Designing a minibinder against the Doc toxin

The target is the bacterial Doc toxin (death on curing protein).

Target sequence: MKVVWFAYVMLDLKLVKDCIAQDNSKAVQQMVESIKKSVFLLSQQPSSGRLGRVPNTRELIAHKTPFILPYRVRDNQIEILRVLHTSRQRPKDIL

Starting binder, 63 residues: MEFSPAEKRRLVRHYRREKRRYRERTGRPLEPSDMIQYVADGGDVFAIPVSEYERLAEEEERQ

Predicted starting complex, target first:
Amino acid sequence: MKVVWFAYVMLDLKLVKDCIAQDNSKAVQQMVESIKKSVFLLSQQPSSGRLGRVPNTRELIAHKTPFILPYRVRDNQIEILRVLHTSRQRPKDIL
Amino acid sequence: MEFSPAEKRRLVRHYRREKRRYRERTGRPLEPSDMIQYVADGGDVFAIPVSEYERLAEEEERQ
Repeated sequence: MKVVWFAYVMLDLKLVKDCIAQDNSKAVQQMVESIKKSVFLLSQQPSSGRLGRVPNTRELIAHKTPFILPYRVRDNQIEILRVLHTSRQRPKDIL
Repeated sequence: MEFSPAEKRRLVRHYRREKRRYRERTGRPLEPSDMIQYVADGGDVFAIPVSEYERLAEEEERQ
């Protein structure tokens, strides 16, 4: 199934990279790769995420990372809506 | 992920083309919250709102 990244994900990932890269740019790259791998596997099993807070959304827990990715399946595509850190207060509205 | 200046120019060209095609197909303008997909370098697909494309187009015109 085709994966589409919402533009907000670009901002979320930039903030992750900026925050972590000052300490360890290698760890940032490994986390980005883990997120991409988790999303690729999700594309093979789109219903594998847990039910999300927002109706008609699910949440992918990115393997070996502290990140959760809210997503939805729409128009036969997986839409990745955000990249959220598990220890931070999550946005009230992910759309 | 931040787009390079060269990629921002490609984004704006892509937007103008899709805007024109949408008008031709539907007879209506795009709304600011409508999303237009863009295939970035490396093959990743992004859904970017028209409002963000318009902001980028304004930046390009000021240069």

All structures and binding effects here are computed predictions, and none is an experimental finding.

The first trial is Phe46Gly/Ala47Tyr, in the binder's second strand. Phe46 rests against the target's Trp5 and Met10, while Ala47 makes backbone hydrogen bonds with the target's Trp5 and Ala7 and touches its Phe6. Would the mutated binder hold on more firmly?

Prediction: No, far less firmly. No reliable bound structure emerges. Glycine gives up an aromatic ring and tyrosine may crowd the paired strands, so either could be responsible. The starting design remains the baseline, the best so far, on which each trial builds.

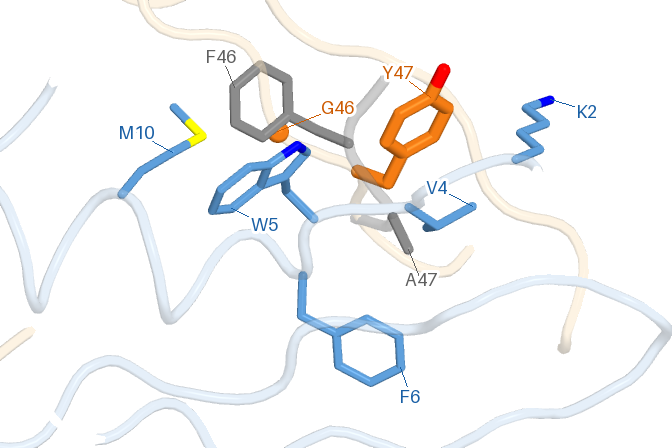
Phe46Gly/Ala47Tyr near the target's Trp5, Phe6 and Met10, with old side chains gray, new ones orange and target residues blue. These views use one predicted model apiece and draw its polar contacts as dashes; the discussion ignores those that don't recur across predictions.

The binder's Asp44, in the same strand, grazes the target's Trp5 and Lys36, and its Glu61, in the second helix, has no lasting contact. Would Asp44Leu/Glu61Asp disrupt binding?

Prediction: Yes, binding is disrupted. The binder's placement becomes uncertain. Leucine removes a negative charge near the target's Lys36, which may matter despite the light contact.

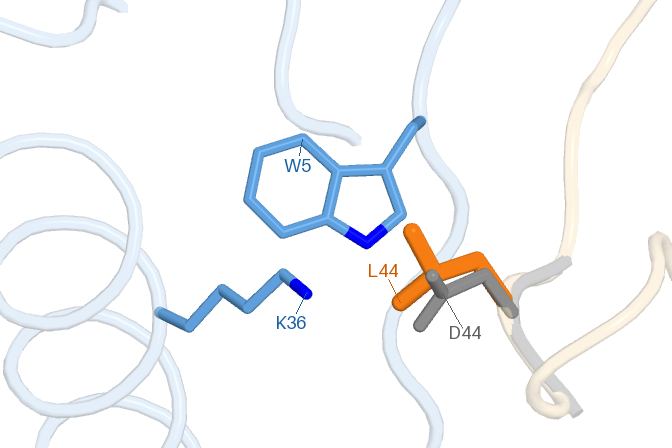
Asp44Leu beside the target's Trp5 and Lys36.

In the binder's opening loop, Glu2 makes no regular contact and Phe3 leans on the target's Met10. The binder's Ile48 sits against the target's Ala7. Is Glu2Trp/Phe3Ile/Ile48Val likely to strengthen binding?

Prediction: No, it probably weakens it. Trp2 reaches the target's Lys14 and Val48 still meets Ala7, but Ile3 only brushes Met10. Losing the ring against that methionine may cost more than the new contact returns.

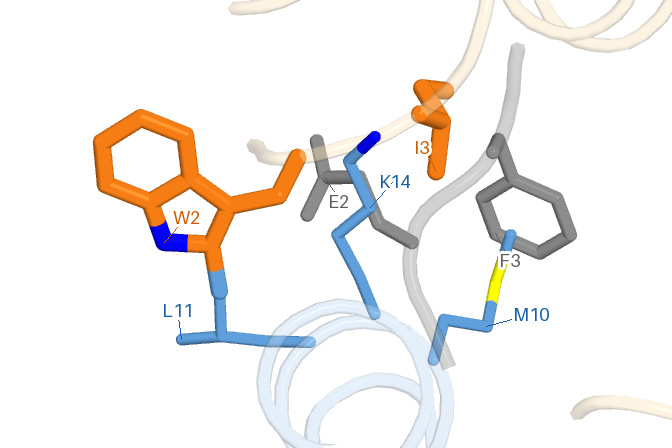
Glu2Trp/Phe3Ile near the target's Met10, Leu11 and Lys14, with the old binder laid onto the new pose.

Phe46Met/Ala47Pro replaces the binder's ring against the target's Trp5 and Met10, along with the alanine that pairs with the target's backbone. Is it affinity-enhancing, affinity-reducing or affinity-neutral?

Prediction: Strongly affinity-reducing. The complex cannot be modelled with confidence. Proline has no backbone NH to donate, so it plausibly breaks the strand pairing, though methionine may share the blame.

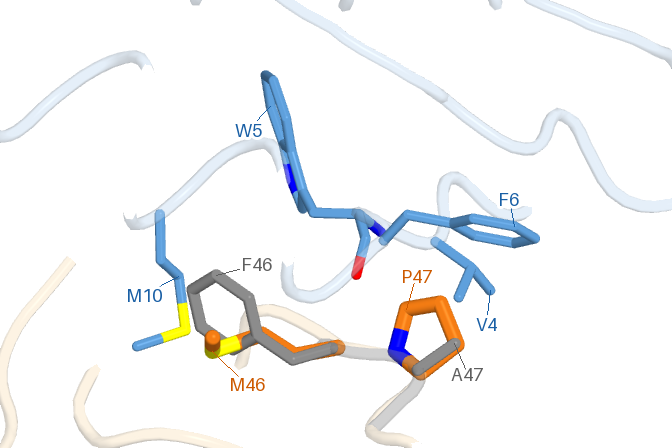
Phe46Met/Ala47Pro near the target's Trp5, Phe6 and Met10, with the variant laid onto the earlier design's pose.

The binder's Ala6, in the first helix, makes no stable contact, while its Phe46 covers the target's Trp5 and Met10. Would Ala6Ser/Phe46Trp give a firmer hold?

Prediction: Yes, a firmer one. Ser6 stays clear of the interface, but Trp46 spreads across the target's Trp5, Phe6, Ala7, Val9 and Met10. The larger ring seems to fill this hydrophobic patch better, although it is not tested alone. Both mutations enter the baseline.

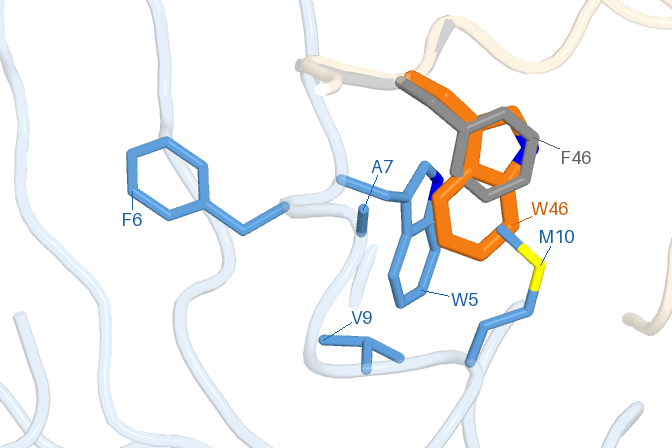
Phe46Trp against the target's Trp5, Phe6, Ala7, Val9 and Met10.

The binder's Asp44 now just skims the target's Trp5, and its Ala47 still pairs with the target's backbone beside Phe6. Would Asp44Ile/Ala47Lys disrupt binding?

Prediction: Yes, severely. Yet Ile44 settles against Trp5, and Lys47 keeps alanine's contacts while adding a salt bridge to the target's Glu79. Elsewhere, the binder's Gln37 loses touch with the target's Val4. The long lysine may shift the fit, or the aspartate may be missed.

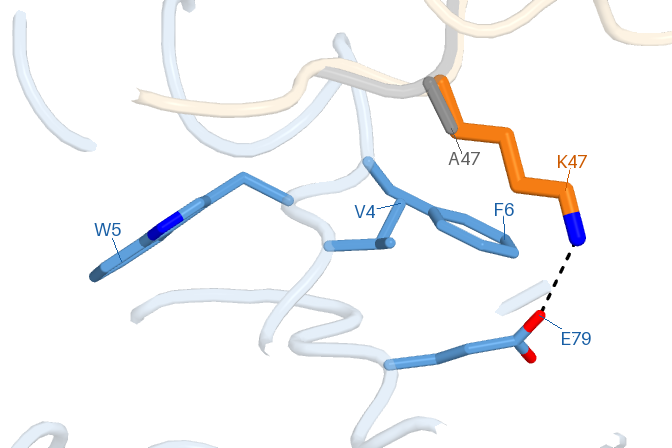
Ala47Lys among the target's Val4, Trp5, Phe6 and Glu79.

The binder's Trp46 spans the hydrophobic patch, and its Pro49 lightly touches the target's Ala7. Is Trp46Tyr/Pro49Asp likely to strengthen binding?

Prediction: No, it probably weakens it greatly. No dependable pose is found. Tyrosine offers a smaller ring with a polar hydroxyl, and aspartate puts a charge near a nonpolar surface. Either could hurt.

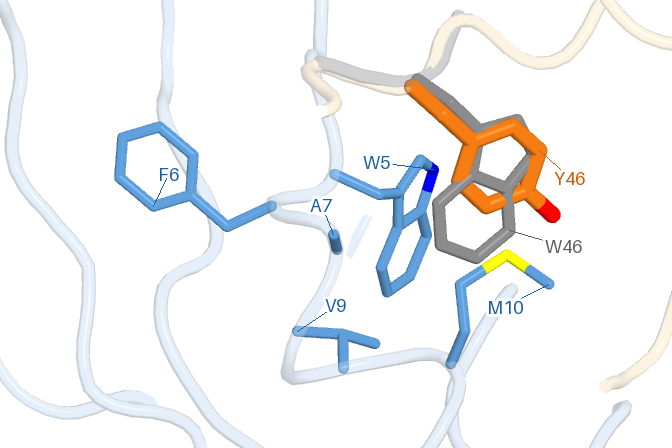
Trp46Tyr beside the target's Trp5, Phe6, Ala7, Val9 and Met10.

The binder's Val45 lies against the target's Lys2 and Val4 and hydrogen-bonds to the backbone of its Trp5. Glu60, in the binder's second helix, has no consistent contact. Which is Val45Thr/Glu60Ile: affinity-enhancing, affinity-reducing or affinity-neutral?

Prediction: Affinity-enhancing. Thr45 keeps all of valine's contacts and Ile60 makes none, so contacts do not explain the gain. Threonine retains the branched shape that suits a strand, and its hydroxyl may suit the neighboring lysine. Both mutations are carried forward.

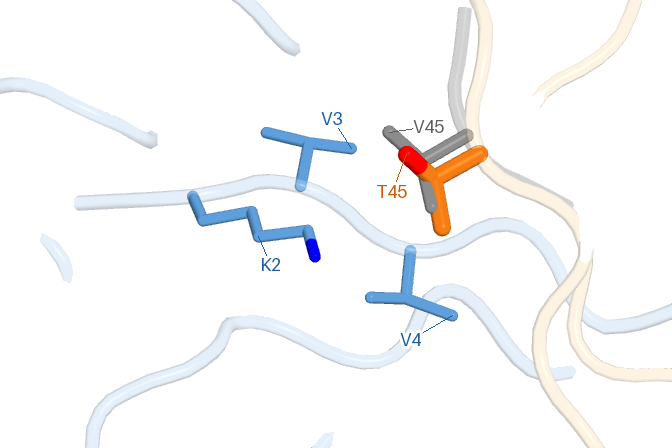
Val45Thr alongside the target's Lys2, Val3 and Val4.

Gln37, in the binder's first strand, hydrogen-bonds to the target's Lys2 and Gln77 and rests on its Val4. The binder's Tyr15 has no steady partner on the target, and its Asp44 grazes Trp5 and Lys36. With Tyr15Trp/Gln37Glu/Asp44Leu, would the binder hold on more firmly?

Prediction: No, much less firmly. Its position is too uncertain to read contacts from, and this trial alone cannot separate the three mutations.

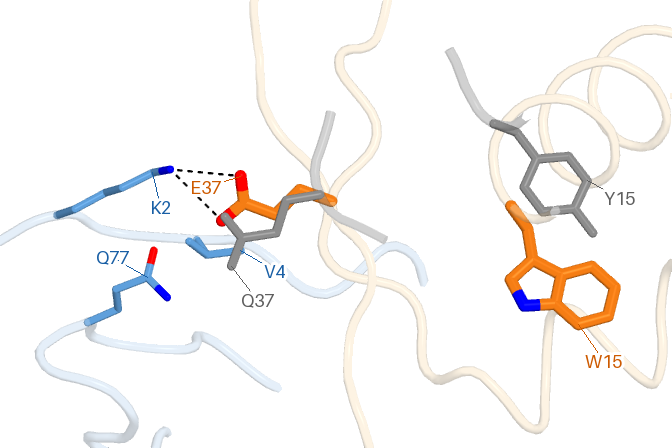
Tyr15Trp/Gln37Glu, with the target's Lys2, Val4 and Gln77.

Now take just Tyr15Trp/Gln37Glu, changing the same helix residue and the same glutamine that bridges the target's Lys2 and Gln77. Would this pair disrupt binding?

Prediction: Yes, binding is disrupted, though less severely. Trp15 stays off the target. Glu37 forms a salt bridge with Lys2 and keeps the Val4 and Gln77 contacts, so the loss has no obvious source. The comparison does isolate Asp44Leu, which deepens the predicted loss when present.

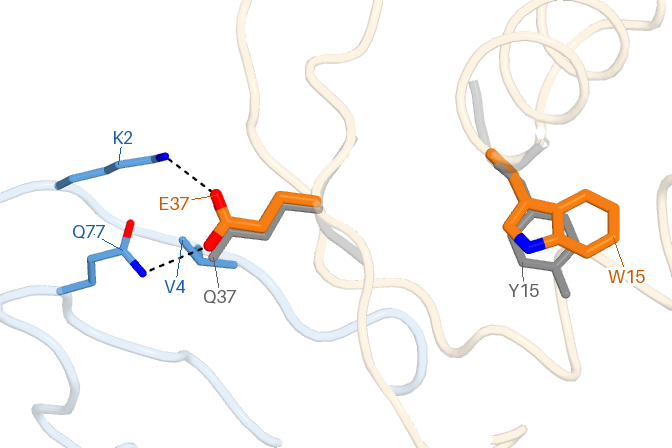
Tyr15Trp/Gln37Glu near the target's Lys2, Val4 and Gln77.

The binder's Asp44 sits at the fringe of the target's Trp5 and Lys36, and its Ile48 covers the target's Ala7. Is Asp44Met/Ile48Asn likely to strengthen binding?

Prediction: No, it probably weakens it sharply. The bound arrangement is unresolved. Asparagine is a poor match for alanine's methyl group, and another hydrophobic replacement for Asp44 appears in a losing design.

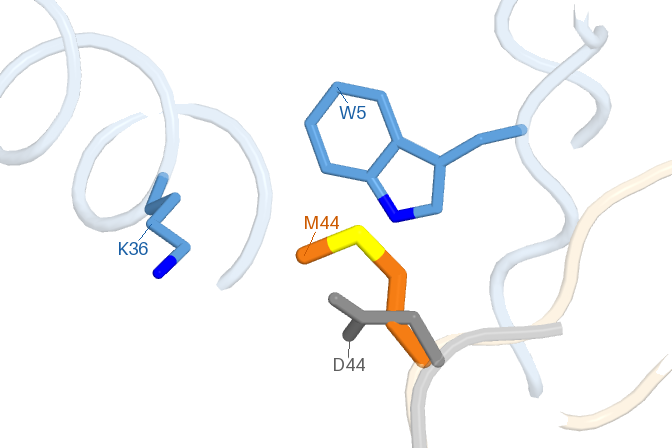
Asp44Met next to the target's Trp5 and Lys36.

Glu7Asp/Gln37Glu changes a residue in the binder's first helix with no regular contact, and the glutamine that meets the target's Lys2, Val4 and Gln77. Does it enhance affinity, reduce it or leave it alone?

Prediction: It reduces affinity. Asp7 makes no contact, and Glu37 again gains the Lys2 salt bridge while keeping its other partners. Losses with different companions cast suspicion on glutamate, whose charge may cost more to strip of water than the bridge repays.

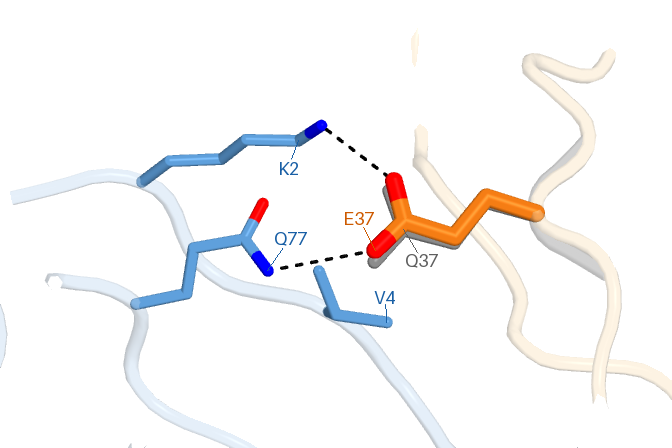
Gln37Glu with the target's Lys2, Val4 and Gln77.

The binder's Ile48 rests on the target's Ala7, which its Pro49 also brushes. Would Ile48Leu/Pro49Gly make the hold firmer?

Prediction: No, far less firm. No trustworthy pose results. Leucine favors strands less than isoleucine does, and glycine frees a backbone that proline restrains, so this end of the strand may loosen.

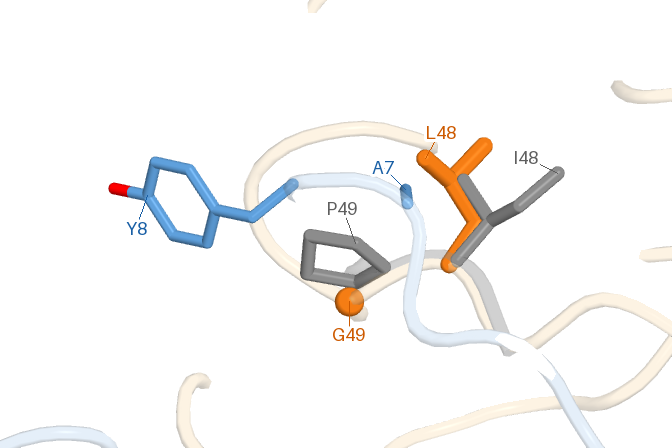
Ile48Leu/Pro49Gly near the target's Ala7 and Tyr8.

In this baseline the binder's Glu2 skims the target's Met10, while its Trp46 reaches from the target's Trp5 to Met10. Would Glu2Gln/Trp46Tyr disrupt binding?

Prediction: Yes, badly. Gln2 behaves much as glutamate does, but Tyr46 retains only Trp5, and the binder's Ile48 comes away from Ala7. This suggests that an aromatic ring is not enough and that the patch prefers tryptophan's broad face.

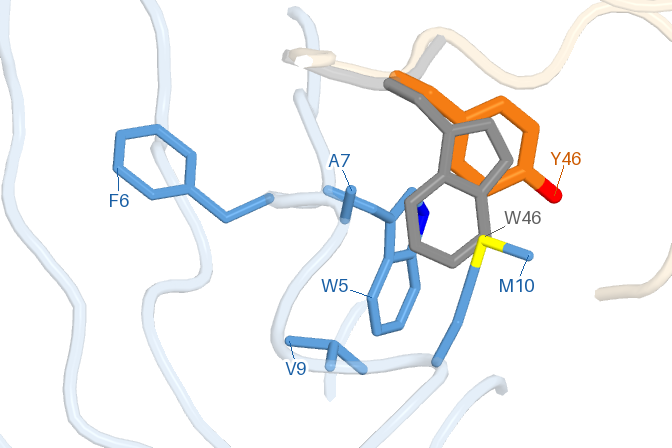
Trp46Tyr at the target's Trp5, Phe6, Ala7, Val9 and Met10.

The binder's Phe3 and Trp46 both press on the target's Met10, with Trp46 also covering the rest of the patch. Is Phe3Ile/Trp46Arg likely to strengthen binding?

Prediction: No, it probably weakens it greatly. The binder has no convincing placement. Both rings are gone from Met10, and arginine brings a charge to a hydrophobic surface, a likely double cost.

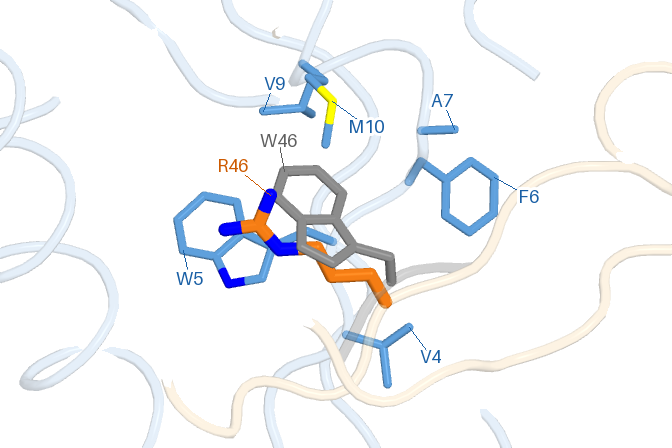
Trp46Arg near the target's Trp5, Phe6 and Met10, with the variant laid onto the earlier design's pose.

The binder's Glu2 has only a glancing contact with the target's Met10, and its Thr45 lies along the target's Lys2 and Val4, backbone-bonded to Trp5. Is Glu2Met/Thr45Tyr affinity-enhancing, affinity-reducing or affinity-neutral?

Prediction: Affinity-reducing. Met2 reaches the target's Lys14 and Tyr45 preserves threonine's contacts, leaving the loss unexplained by contacts alone. Position 45 may prefer a compact side chain, and reaching Lys14 again comes with no overall gain.

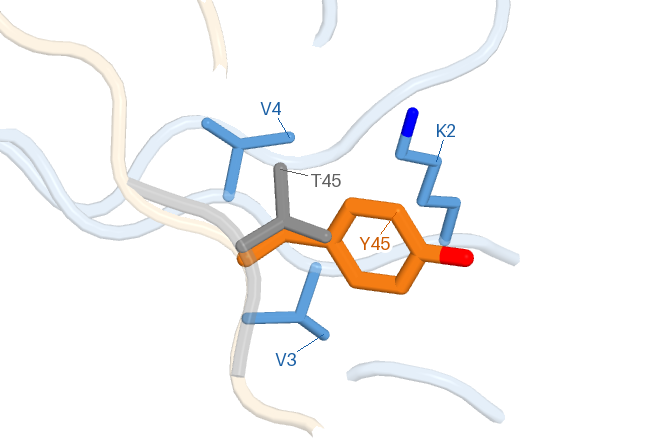
Thr45Tyr beside the target's Lys2, Val3 and Val4.

The binder's Tyr22 in the first helix, Tyr38 in the first strand and Glu61 in the second helix all lack lasting contact with the target. With Tyr22His/Tyr38Phe/Glu61Asp, would the binder hold on more firmly?

Prediction: Yes, more firmly. The new residues make no steady contact either, so any benefit is presumably indirect, perhaps through the binder's own fold, and none can be singled out. All three join the baseline.

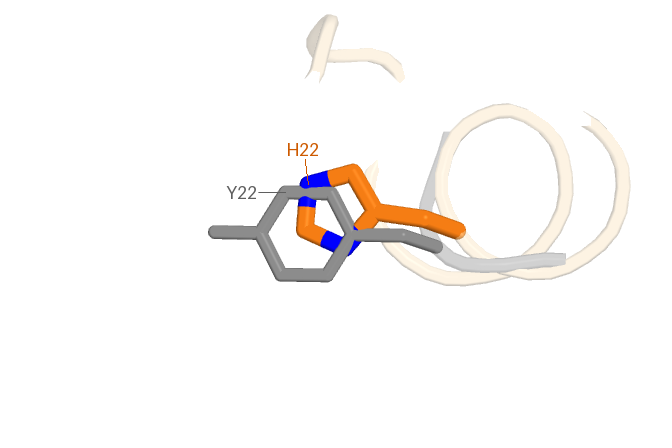
Tyr22His, with no target residue close enough to be drawn.

This design is the best overall. It carries Ala6Ser/Tyr22His/Tyr38Phe/Val45Thr/Phe46Trp/Glu60Ile/Glu61Asp, has a confidently modelled interface, and is predicted to bind far better than the start.

Final binder: MEFSPSEKRRLVRHYRREKRRHRERTGRPLEPSDMIQFVADGGDTWAIPVSEYERLAEEIDRQ

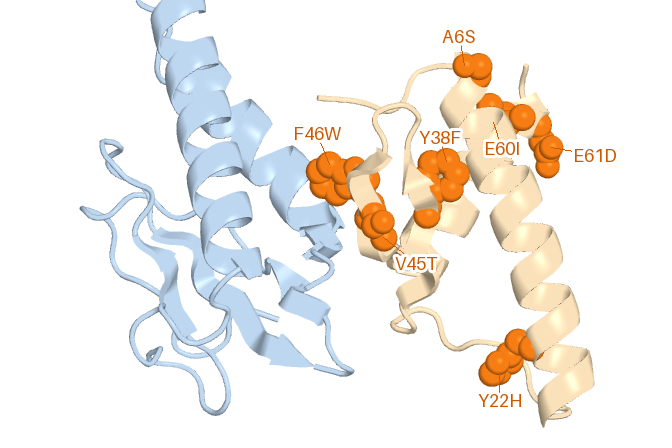
The whole final complex, with the target pale blue, the binder pale orange and side chains that differ from the start as orange spheres.

What does this target want from a binder? The predictions favor a strand that pairs with the target's backbone at Trp5 and Ala7, through binder positions 45 and 47. Along it they favor a compact, branched threonine at 45, tryptophan at 46 over the target's Trp5, Phe6, Ala7 and Met10, a small alanine at 47, and isoleucine at 48 against Ala7. Around that strand, the binder's Met1 meets the target's Leu13, Phe3 covers Met10, Met35 covers Phe6, and neutral Gln37 links Lys2 and Gln77. Asp44 and Pro49 appear worth keeping despite their light contacts.

The predictions disfavor hydrophobic replacements at 44, smaller or charged side chains at 46, bulk or proline at 47, and glutamate at 37, though most of that evidence comes from combined mutations. An added salt bridge or contact is not by itself a sign of better predicted binding.